# Mutating a helical minibinder against a Desulfovibrio OmpH family protein

The target was an OmpH family outer membrane protein from Desulfovibrio, and the sequence used may represent a single domain.

Target sequence: MRTSRIIAPLLVGLFVLTGCQQQESQVAQPKIAIVDMGRVMRDSEPGKEGVKFLESQQAGMQAQLDAIQDRLEKNPKVEAAMQELQRVYAASQQRMQAEQQNVVNLLFDSVQRVINSYRESQGYDIILGAEAVASSRPGA

The site was long and mostly helical, mixing hydrophobic side chains with many glutamines. A 69-residue minibinder lay along it with both of its helices.

Starting binder sequence: SKKSLKEIKEEILEDLEKVDKKFRKLFRDFMRKYKEKGSLTKEEILESISDLKEILDLMNKANKKIENI

Backbone model:
């Protein structure tokens, strides 16, 4: 309740009778923002860069396998194809043990850092993902 | 449908760990077969390429959860 109570000289009596419709929670009201986390992931710089990196790595590995398969189908030099495939297995093992999970961790941590910086810069107390909203006014 | 960033991250990491275990088994099986037989047939090499492509597809599906948040 705010100072919207504009009451004439008779206000004193009415003001006292209704009890204090006082400034309720200027101090206690959290500032909350609702954010579409999918849009943050797609539109933030670390989100875009991380996705691009993962796509590039997968395209590169796919191209390596396609090249081996195409060579073997066109030119049946089994020893060369087998050696190249062994190299792909070994390189992929290194990548899976160290890189993929680390990149995913870094991506999500970086996106979380973007969200935290936004919260601080705008003075919000809490950022909620849109997925946490059970009901809201249209346009809220 | 309604998952937090933390929940999606954990699902992706769990999926990637399962893929890594499957990959390690494929690699061990490939190397064991090669060492035991001394060579692989064209069909065996093609099957191994197909198995690796399945691994890549599983990795892609896990990472695509990032894009579908």
């Amino acid at each position: 309740m705010r100072t919207s109570r504009i009451i004439a000289p008779l206000l004193v009596g009415l003001f006292v009778l209704t009890g204090c419709q006082q400034q309720e929670s200027q101090v206690a009201q959290p500032k909350i923002a609702i954010v579409d986390m999918g849009r943050v992931m797609r539109d933030s710089e670390p989100g875009k860069e991380g996705v691009k990196f993962l796509e590039s790595q997968q395209a590169g590995m796919q191209a390596q396998l396609d090249a081996i398969q195409d060579r073997l189908e066109k030119n049946p030099k089994v020893e060369a194809a087998m050696q190249e495939l062994q190299r792909v297995y070994a390189a992929s093992q290194q990548r899976m043990q160290a890189e993929q999970q680390n990149v995913v961790n870094l991506l999500f941590d970086s996106v979380q850092r973007v969200i935290n910086s936004y919260r601080e810069s705008q003075g919000y107390d809490i950022i909620l993902g849109a997925e946490a909203v059970a009901s809201s006014r249209p346009g809220a | 449908s309604k998952k937090s960033l933390k929940e999606i991250k954990e699902e992706i990491l769990e999926d990637l760990e399962k893929v890594d275990k499957k990959f390690r088994k494929l690699f061990r099986d490939f190397m064991r077969k090669y060492k035991e037989k001394g060579s692989l047939t064209k069909e065996e090499i093609l099957e191994s390429i197909s198995d690796l492509k399945e691994i890549l597809d599983l990795m892609n599906k896990a990472n695509k959860k990032i894009e579908n948040i």

All structures and binding effects described here came from computational prediction, not laboratory measurement. In each round, a script mutated the best binder so far, called the parent sequence, and the variant was compared with it.

## Round 1: M59->L

With M59->L introduced, predicted affinity held steady, and the parent sequence was kept. In the binder's second helix, leucine lay against target M96 and Q100 just as methionine had, suggesting that either hydrophobic side chain could fill this space.

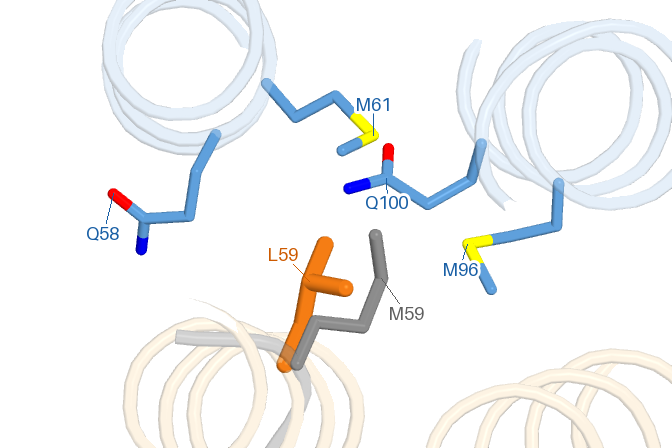
M59->L near target Q58, M61, M96 and Q100, with the old side chain gray, the new one orange and target residues blue. Only one of the repeated predictions is pictured each time, with dashes for its possible hydrogen bonds; the discussion ignores those that don't recur across predictions.

## Round 2: K3->Y + L13->Y + F30->V + S48->N

In the model, K3->Y + L13->Y + F30->V + S48->N left the binder far worse at binding. Binder Y13 and N48 added hydrogen bonds to target N105 and Y89, respectively, while position 3 stayed peripheral. However, binder V30 touched only target M82, where phenylalanine had covered L85, Q86 and Y89. Lost aromatic packing may have outweighed the new bonds, although no mutation was tested alone.

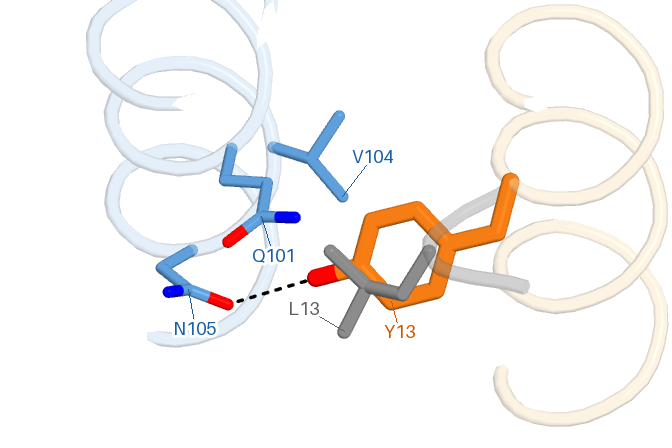
L13->Y beside target Q101, V104 and N105.

## Round 3: L5->D

L5->D left the binder's predicted hold looser than that of the parent sequence. Near the start of the first helix, leucine had rested on target M37 and F108. Aspartate lost F108 and sat close to the like-charged target E131, so both poorer hydrophobic packing and repulsion probably contributed.

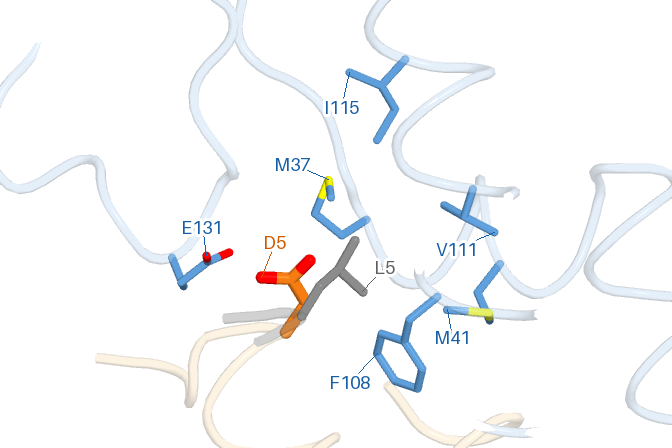
L5->D among target M37, M41, F108 and E131.

## Round 4: L52->S + K53->S + N60->M + I69->L

Introducing L52->S + K53->S + N60->M + I69->L produced a large decline in predicted binding, and the binder could not be placed reliably. In the parent sequence, L52 had packed against target L65 and Y89, and K53 had formed a salt bridge with target D66. Serine was probably too short for either role. Binder N60 had touched target Q58, and I69 the patch around target M41, so the cause remained unresolved.

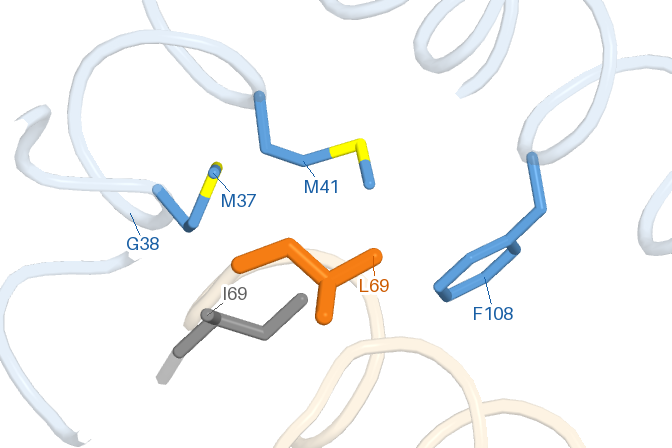
I69->L overlaid on the parent's pose, near target M37, G38, M41 and F108.

## Round 5: K2->S + F23->S + L40->A + I45->V

With K2->S + F23->S + L40->A + I45->V in place, the binder was expected to bind about the same, and the parent sequence stayed. Binder S23 traded broad aromatic packing for hydrogen bonds with target Y89 and Q93. Binder S2 and A40 only grazed the target, while V45 lost target V78 but retained L72 and M82. These smaller side chains appeared tolerable as a set.

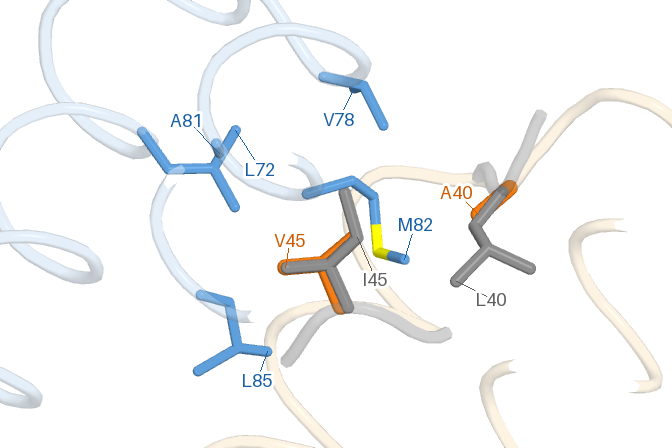
I45->V and L40->A near target L72, V78, M82 and L85.

## Round 6: I12->F

With I12->F introduced, predicted affinity rose, and this variant became the parent sequence. In the first helix, isoleucine had contacted target V104 and F108. Phenylalanine gave up F108 but spanned from V104 to L54, and binder L5 gained target M41 and V111. The larger ring probably filled the hydrophobic space better, despite the loss of the salt bridge between binder K9 and target D109.

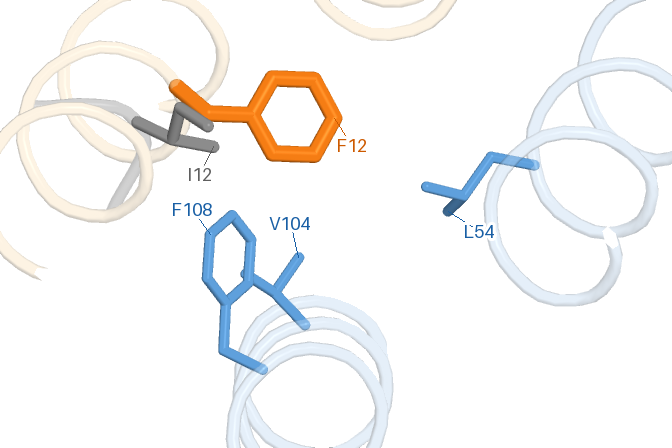
I12->F among target L54, V104 and F108.

## Round 7: K2->P

In the model, K2->P left the binder no better or worse at binding and was not retained. Lysine in the N-terminal loop had only brushed target E131, whereas proline packed against A130 and E131. Extra contact at this edge apparently counted for little.

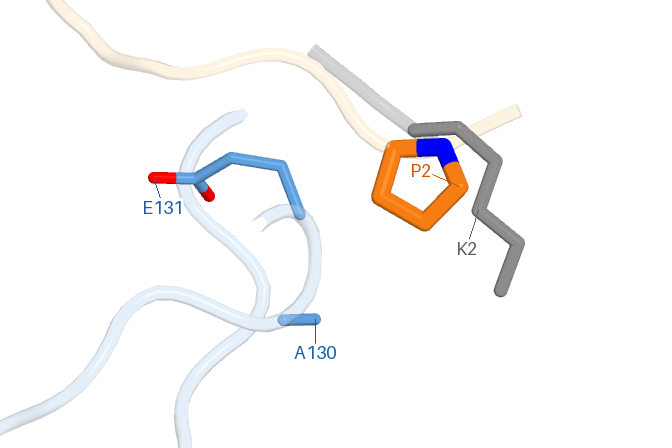
K2->P next to target A130 and E131.

## Round 8: D20->W + I49->Y + K53->L + E67->N

D20->W + I49->Y + K53->L + E67->N left the predicted hold much looser, with no dependable binding pose. Binder I49 had fitted against target I68, Q69 and L85, where tyrosine may have been too bulky. Leucine at 53 could not reproduce lysine's bonds to target D66 and Q69. The effects of replacing binder D20, beside target M96, and E67, beside target V51, could not be separated from these.

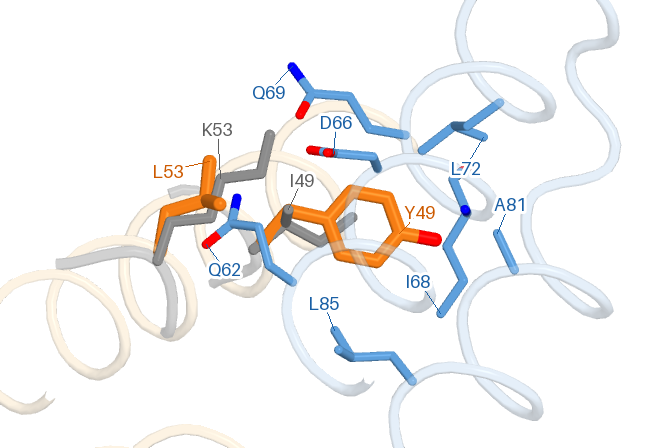
I49->Y and K53->L overlaid on the parent's pose, near target D66, I68, Q69 and L85.

## Round 9: L52->W

Introducing L52->W gave no real shift in predicted binding, so leucine stayed. Tryptophan preserved the second helix's contacts with target L65 and Y89 and also reached S92. There seemed to be room for a large ring, but no reward for it.

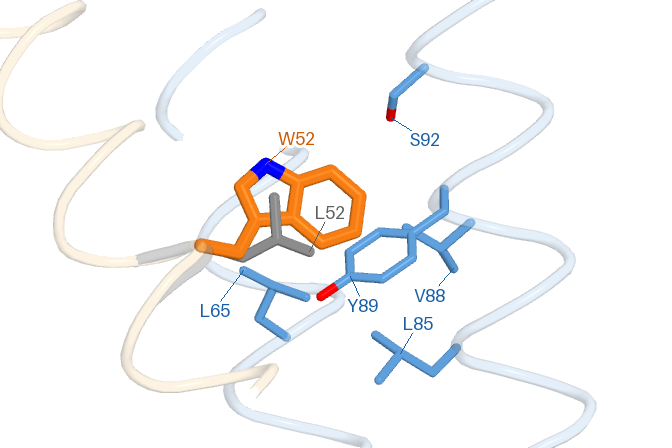
L52->W beside target L65, Y89 and S92.

## Round 10: S1->N + L40->A + K53->A + L56->Y

With S1->N + L40->A + K53->A + L56->Y in place, the binder was expected to bind worse. Binder Y56 added packing with target L65 and a hydrogen bond to S92. Meanwhile, binder N1 lost the backbone hydrogen bond to target D36, A40 largely withdrew from target M82, and A53 lost the bonds to target D66 and Q69. Since L40->A had been tolerated in round 5, removing lysine was a plausible but unproven cause.

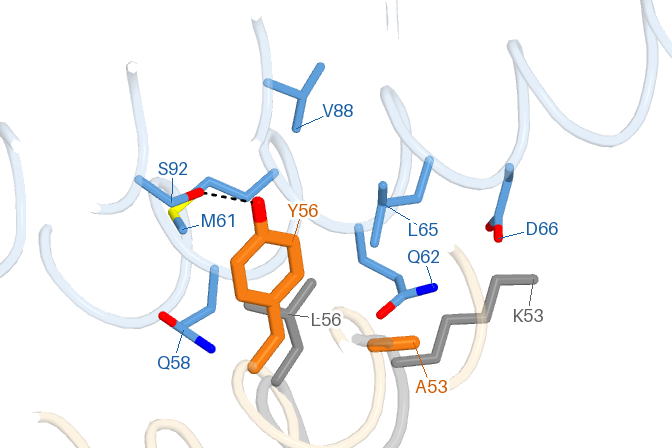
L56->Y and K53->A near target Q58, M61, L65, D66 and S92.

## Round 11: I45->K

With I45->K introduced, predicted affinity fell sharply. Early in the second helix, isoleucine had sat against target L72, V78 and M82, and lysine kept L72 and M82. Valine had shown the same pattern in round 5 without an overall penalty, so placing a charge in this hydrophobic patch was the likelier problem.

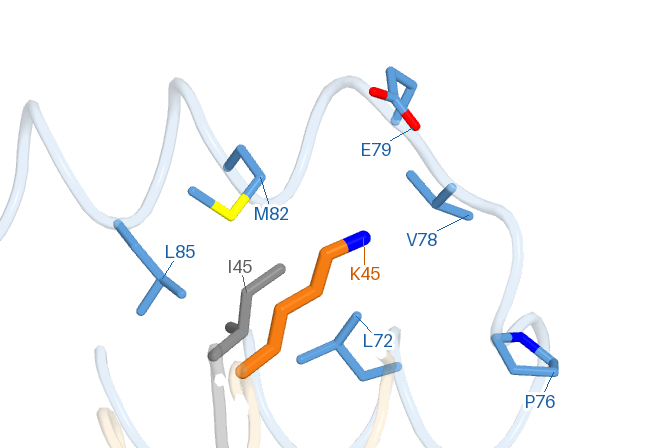
I45->K among target L72, V78, M82 and L85.

## Round 12: F12->M

In the model, F12->M left the binder worse at binding. Methionine touched target V104 and F108, as the original isoleucine had, and did not engage L54. Binder L5 also lost target M41 and V111. Hydrophobicity alone apparently could not replace the ring's shape.

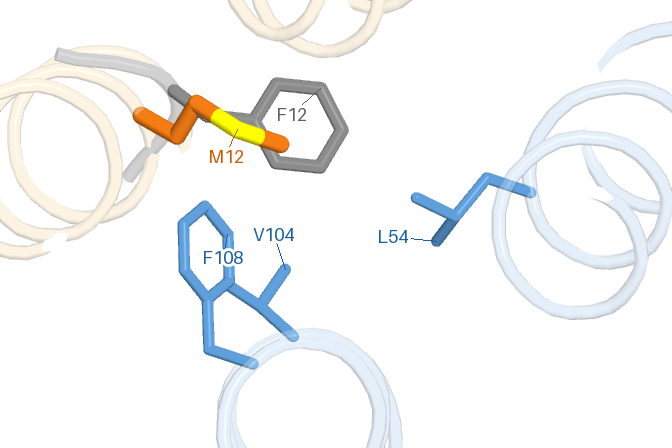
F12->M near target L54, V104 and F108.

## Round 13: L16->A + D20->E + F27->I + E67->A

L16->A + D20->E + F27->I + E67->A left the predicted hold looser. Binder E20 still met target M96, and I27 still met target Y89 and Q93. Binder A16 lost target Q100, while A67 removed a like-charge pairing with target E55 but also most packing against V51. Reduced side-chain bulk may explain the net loss, though no single mutation could be blamed.

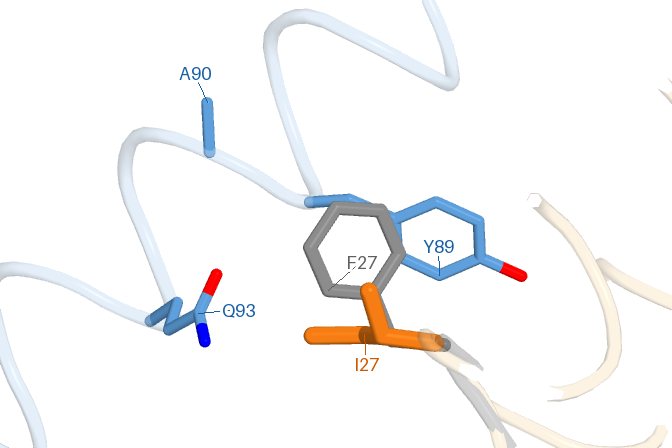
F27->I beside target Y89, A90 and Q93.

## Round 14: L5->I + L13->W + K42->E + I49->L

Introducing L5->I + L13->W + K42->E + I49->L brought a steep decline in predicted binding and left the pose uncertain. Binder L5 had nestled among target M37, M41, F108, V111 and Q112, and binder I49 against target I68, Q69 and L85. Altered branching might have disturbed either fit, but so might a bulky tryptophan beside target V104 or a reversed charge beside target L72.

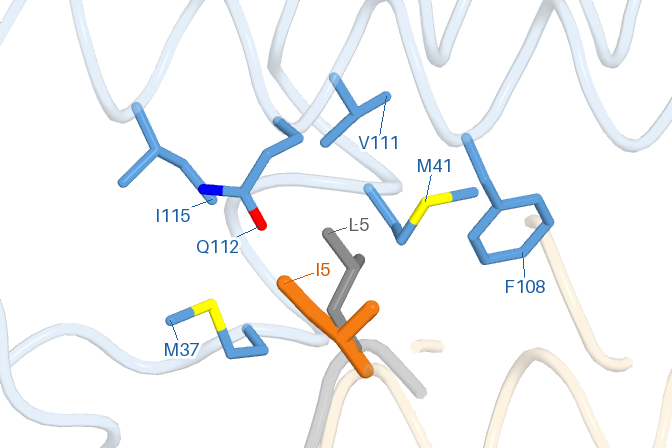
L5->I overlaid on the parent's pose, among target M37, M41, F108 and V111.

## Round 15: D20->F + I45->L + L52->R + M59->I

With D20->F + I45->L + L52->R + M59->I in place, the binder was expected to bind far worse, and no reliable complex emerged. Binder positions 20 and 59, near target M96, and 45, near target L72 and M82, all received hydrophobic residues. Arginine at 52 instead brought a charge to where leucine had met target L65 and Y89, making it a reasonable but untested suspect.

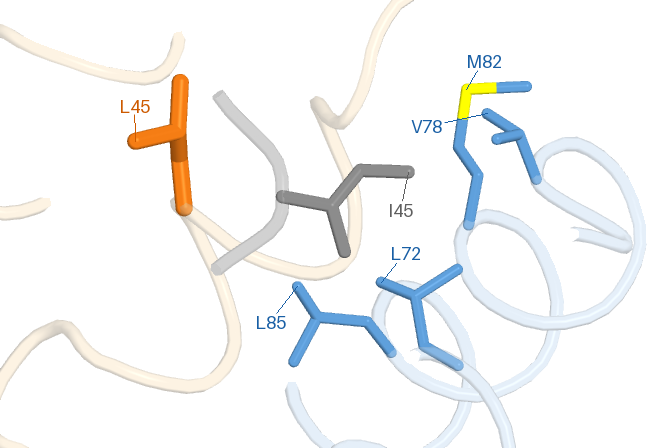
I45->L overlaid on the parent's pose, near target L72, V78, M82 and L85.

## Round 16: L5->Q

With L5->Q introduced, predicted affinity fell. Glutamine retained target M37 and F108 and hydrogen-bonded to the F108 backbone, but lost M41, V111 and Q112. Together with round 3, this suggested that even an uncharged polar group suited the pocket less well than leucine.

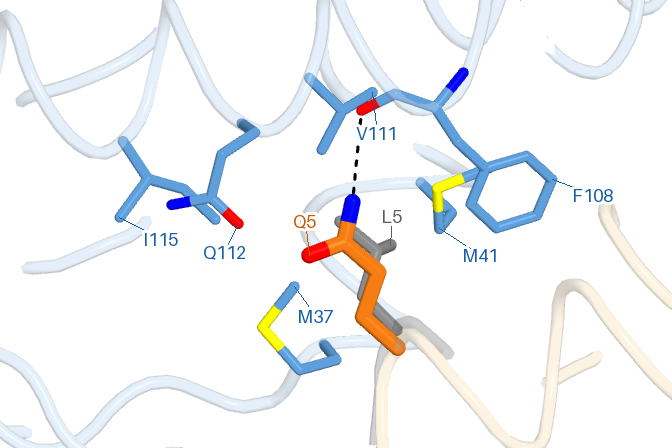
L5->Q among target M37, M41, F108, V111 and Q112.

## Round 17: F12->R

In the model, F12->R left the binder far worse at binding. Arginine touched only target F108, abandoning L54 and V104. The penalty exceeded that for methionine, consistent with losing the ring's fit and also adding a charge to nonpolar surroundings.

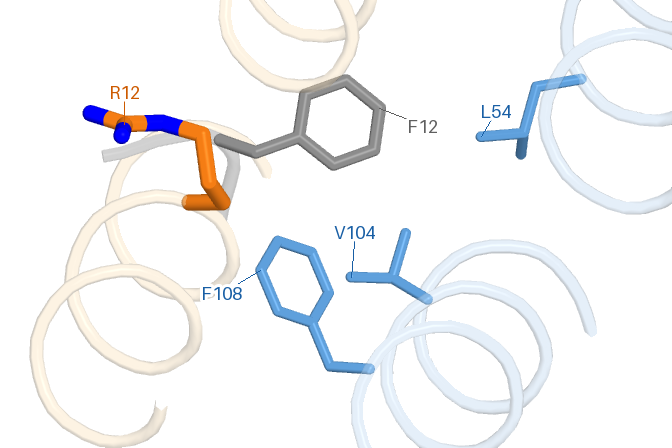
F12->R near target L54, V104 and F108.

## Round 18: D20->F + I45->V + S48->Y + I66->L

D20->F + I45->V + S48->Y + I66->L left the predicted hold tighter, and this variant became the parent sequence. Binder F20 offered target M96 a hydrophobic ring in place of an acid, and Y48 exchanged a hydrogen bond to target Y89 for packing against L85. Binder L66 added target M41 to its V51 contact, while V45 kept target L72 and M82. Better hydrophobic coverage probably helped, even though binder F23 lost target Y89, S92 and Q93. Credit belonged to the set, particularly as D20->F had also appeared in round 15.

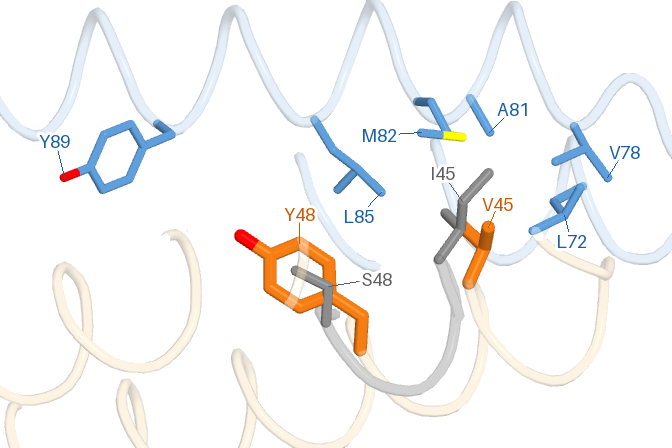
I45->V and S48->Y near target L72, M82, L85 and Y89.

## Round 19: L5->R + L52->Y + L66->V + E67->Y

Introducing L5->R + L52->Y + L66->V + E67->Y caused a large decline in predicted binding. Binder Y52 gained a hydrogen bond to target S92, and Y67 gained target M41 and R42. However, binder R5 lost target M41, V111, Q112 and I115, V66 lost target V51, and F12 slipped off target L54. Arginine at 5 was a likely contributor, given the earlier polar substitutions there, but was not isolated.

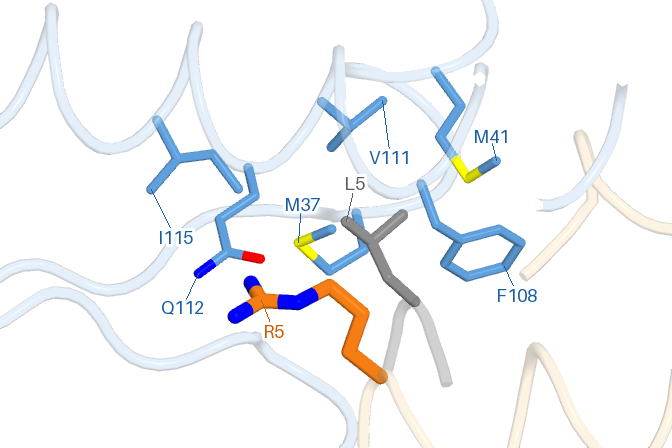
L5->R among target M37, M41, F108, V111 and I115.

## The best design and what the target favored

The best design came from round 18 and carried I12->F + D20->F + I45->V + S48->Y + I66->L. Its modelled interface was confident, and its predicted binding was far better than at the start.

Final binder sequence: SKKSLKEIKEEFLEDLEKVFKKFRKLFRDFMRKYKEKGSLTKEEVLEYISDLKEILDLMNKANKKLENI

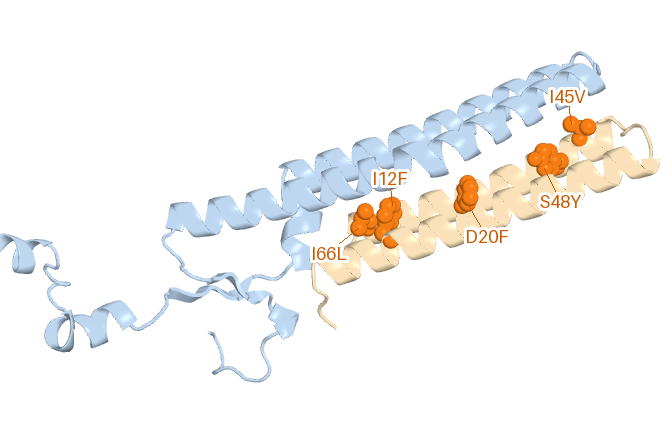
The whole final complex, with the target pale blue, the binder pale orange and side chains differing from the start shown as orange spheres.

The predictions most clearly favored hydrophobic anchors at binder positions 5, 12 and 45. These were leucine at 5 in the target pocket around M37, M41 and V111, phenylalanine at 12 between target L54 and V104, and isoleucine or valine at 45 against target L72 and M82. Every polar or charged substitution tested alone at these positions weakened predicted binding.

Combined mutations gave less certain support for binder F20 against target M96, Y48 against target L85 and L66 against target M41 and V51. They also favored keeping binder K53 paired with target D66 and Q69, since every variant lacking it fared worse. Binder positions 2, 52 and 59 accepted proline, tryptophan and leucine, respectively, without benefit. Overall, the predictions favored well-fitted nonpolar side chains along both helices, and argued against putting charges in the hydrophobic patches or trading anchor packing for a hydrogen bond.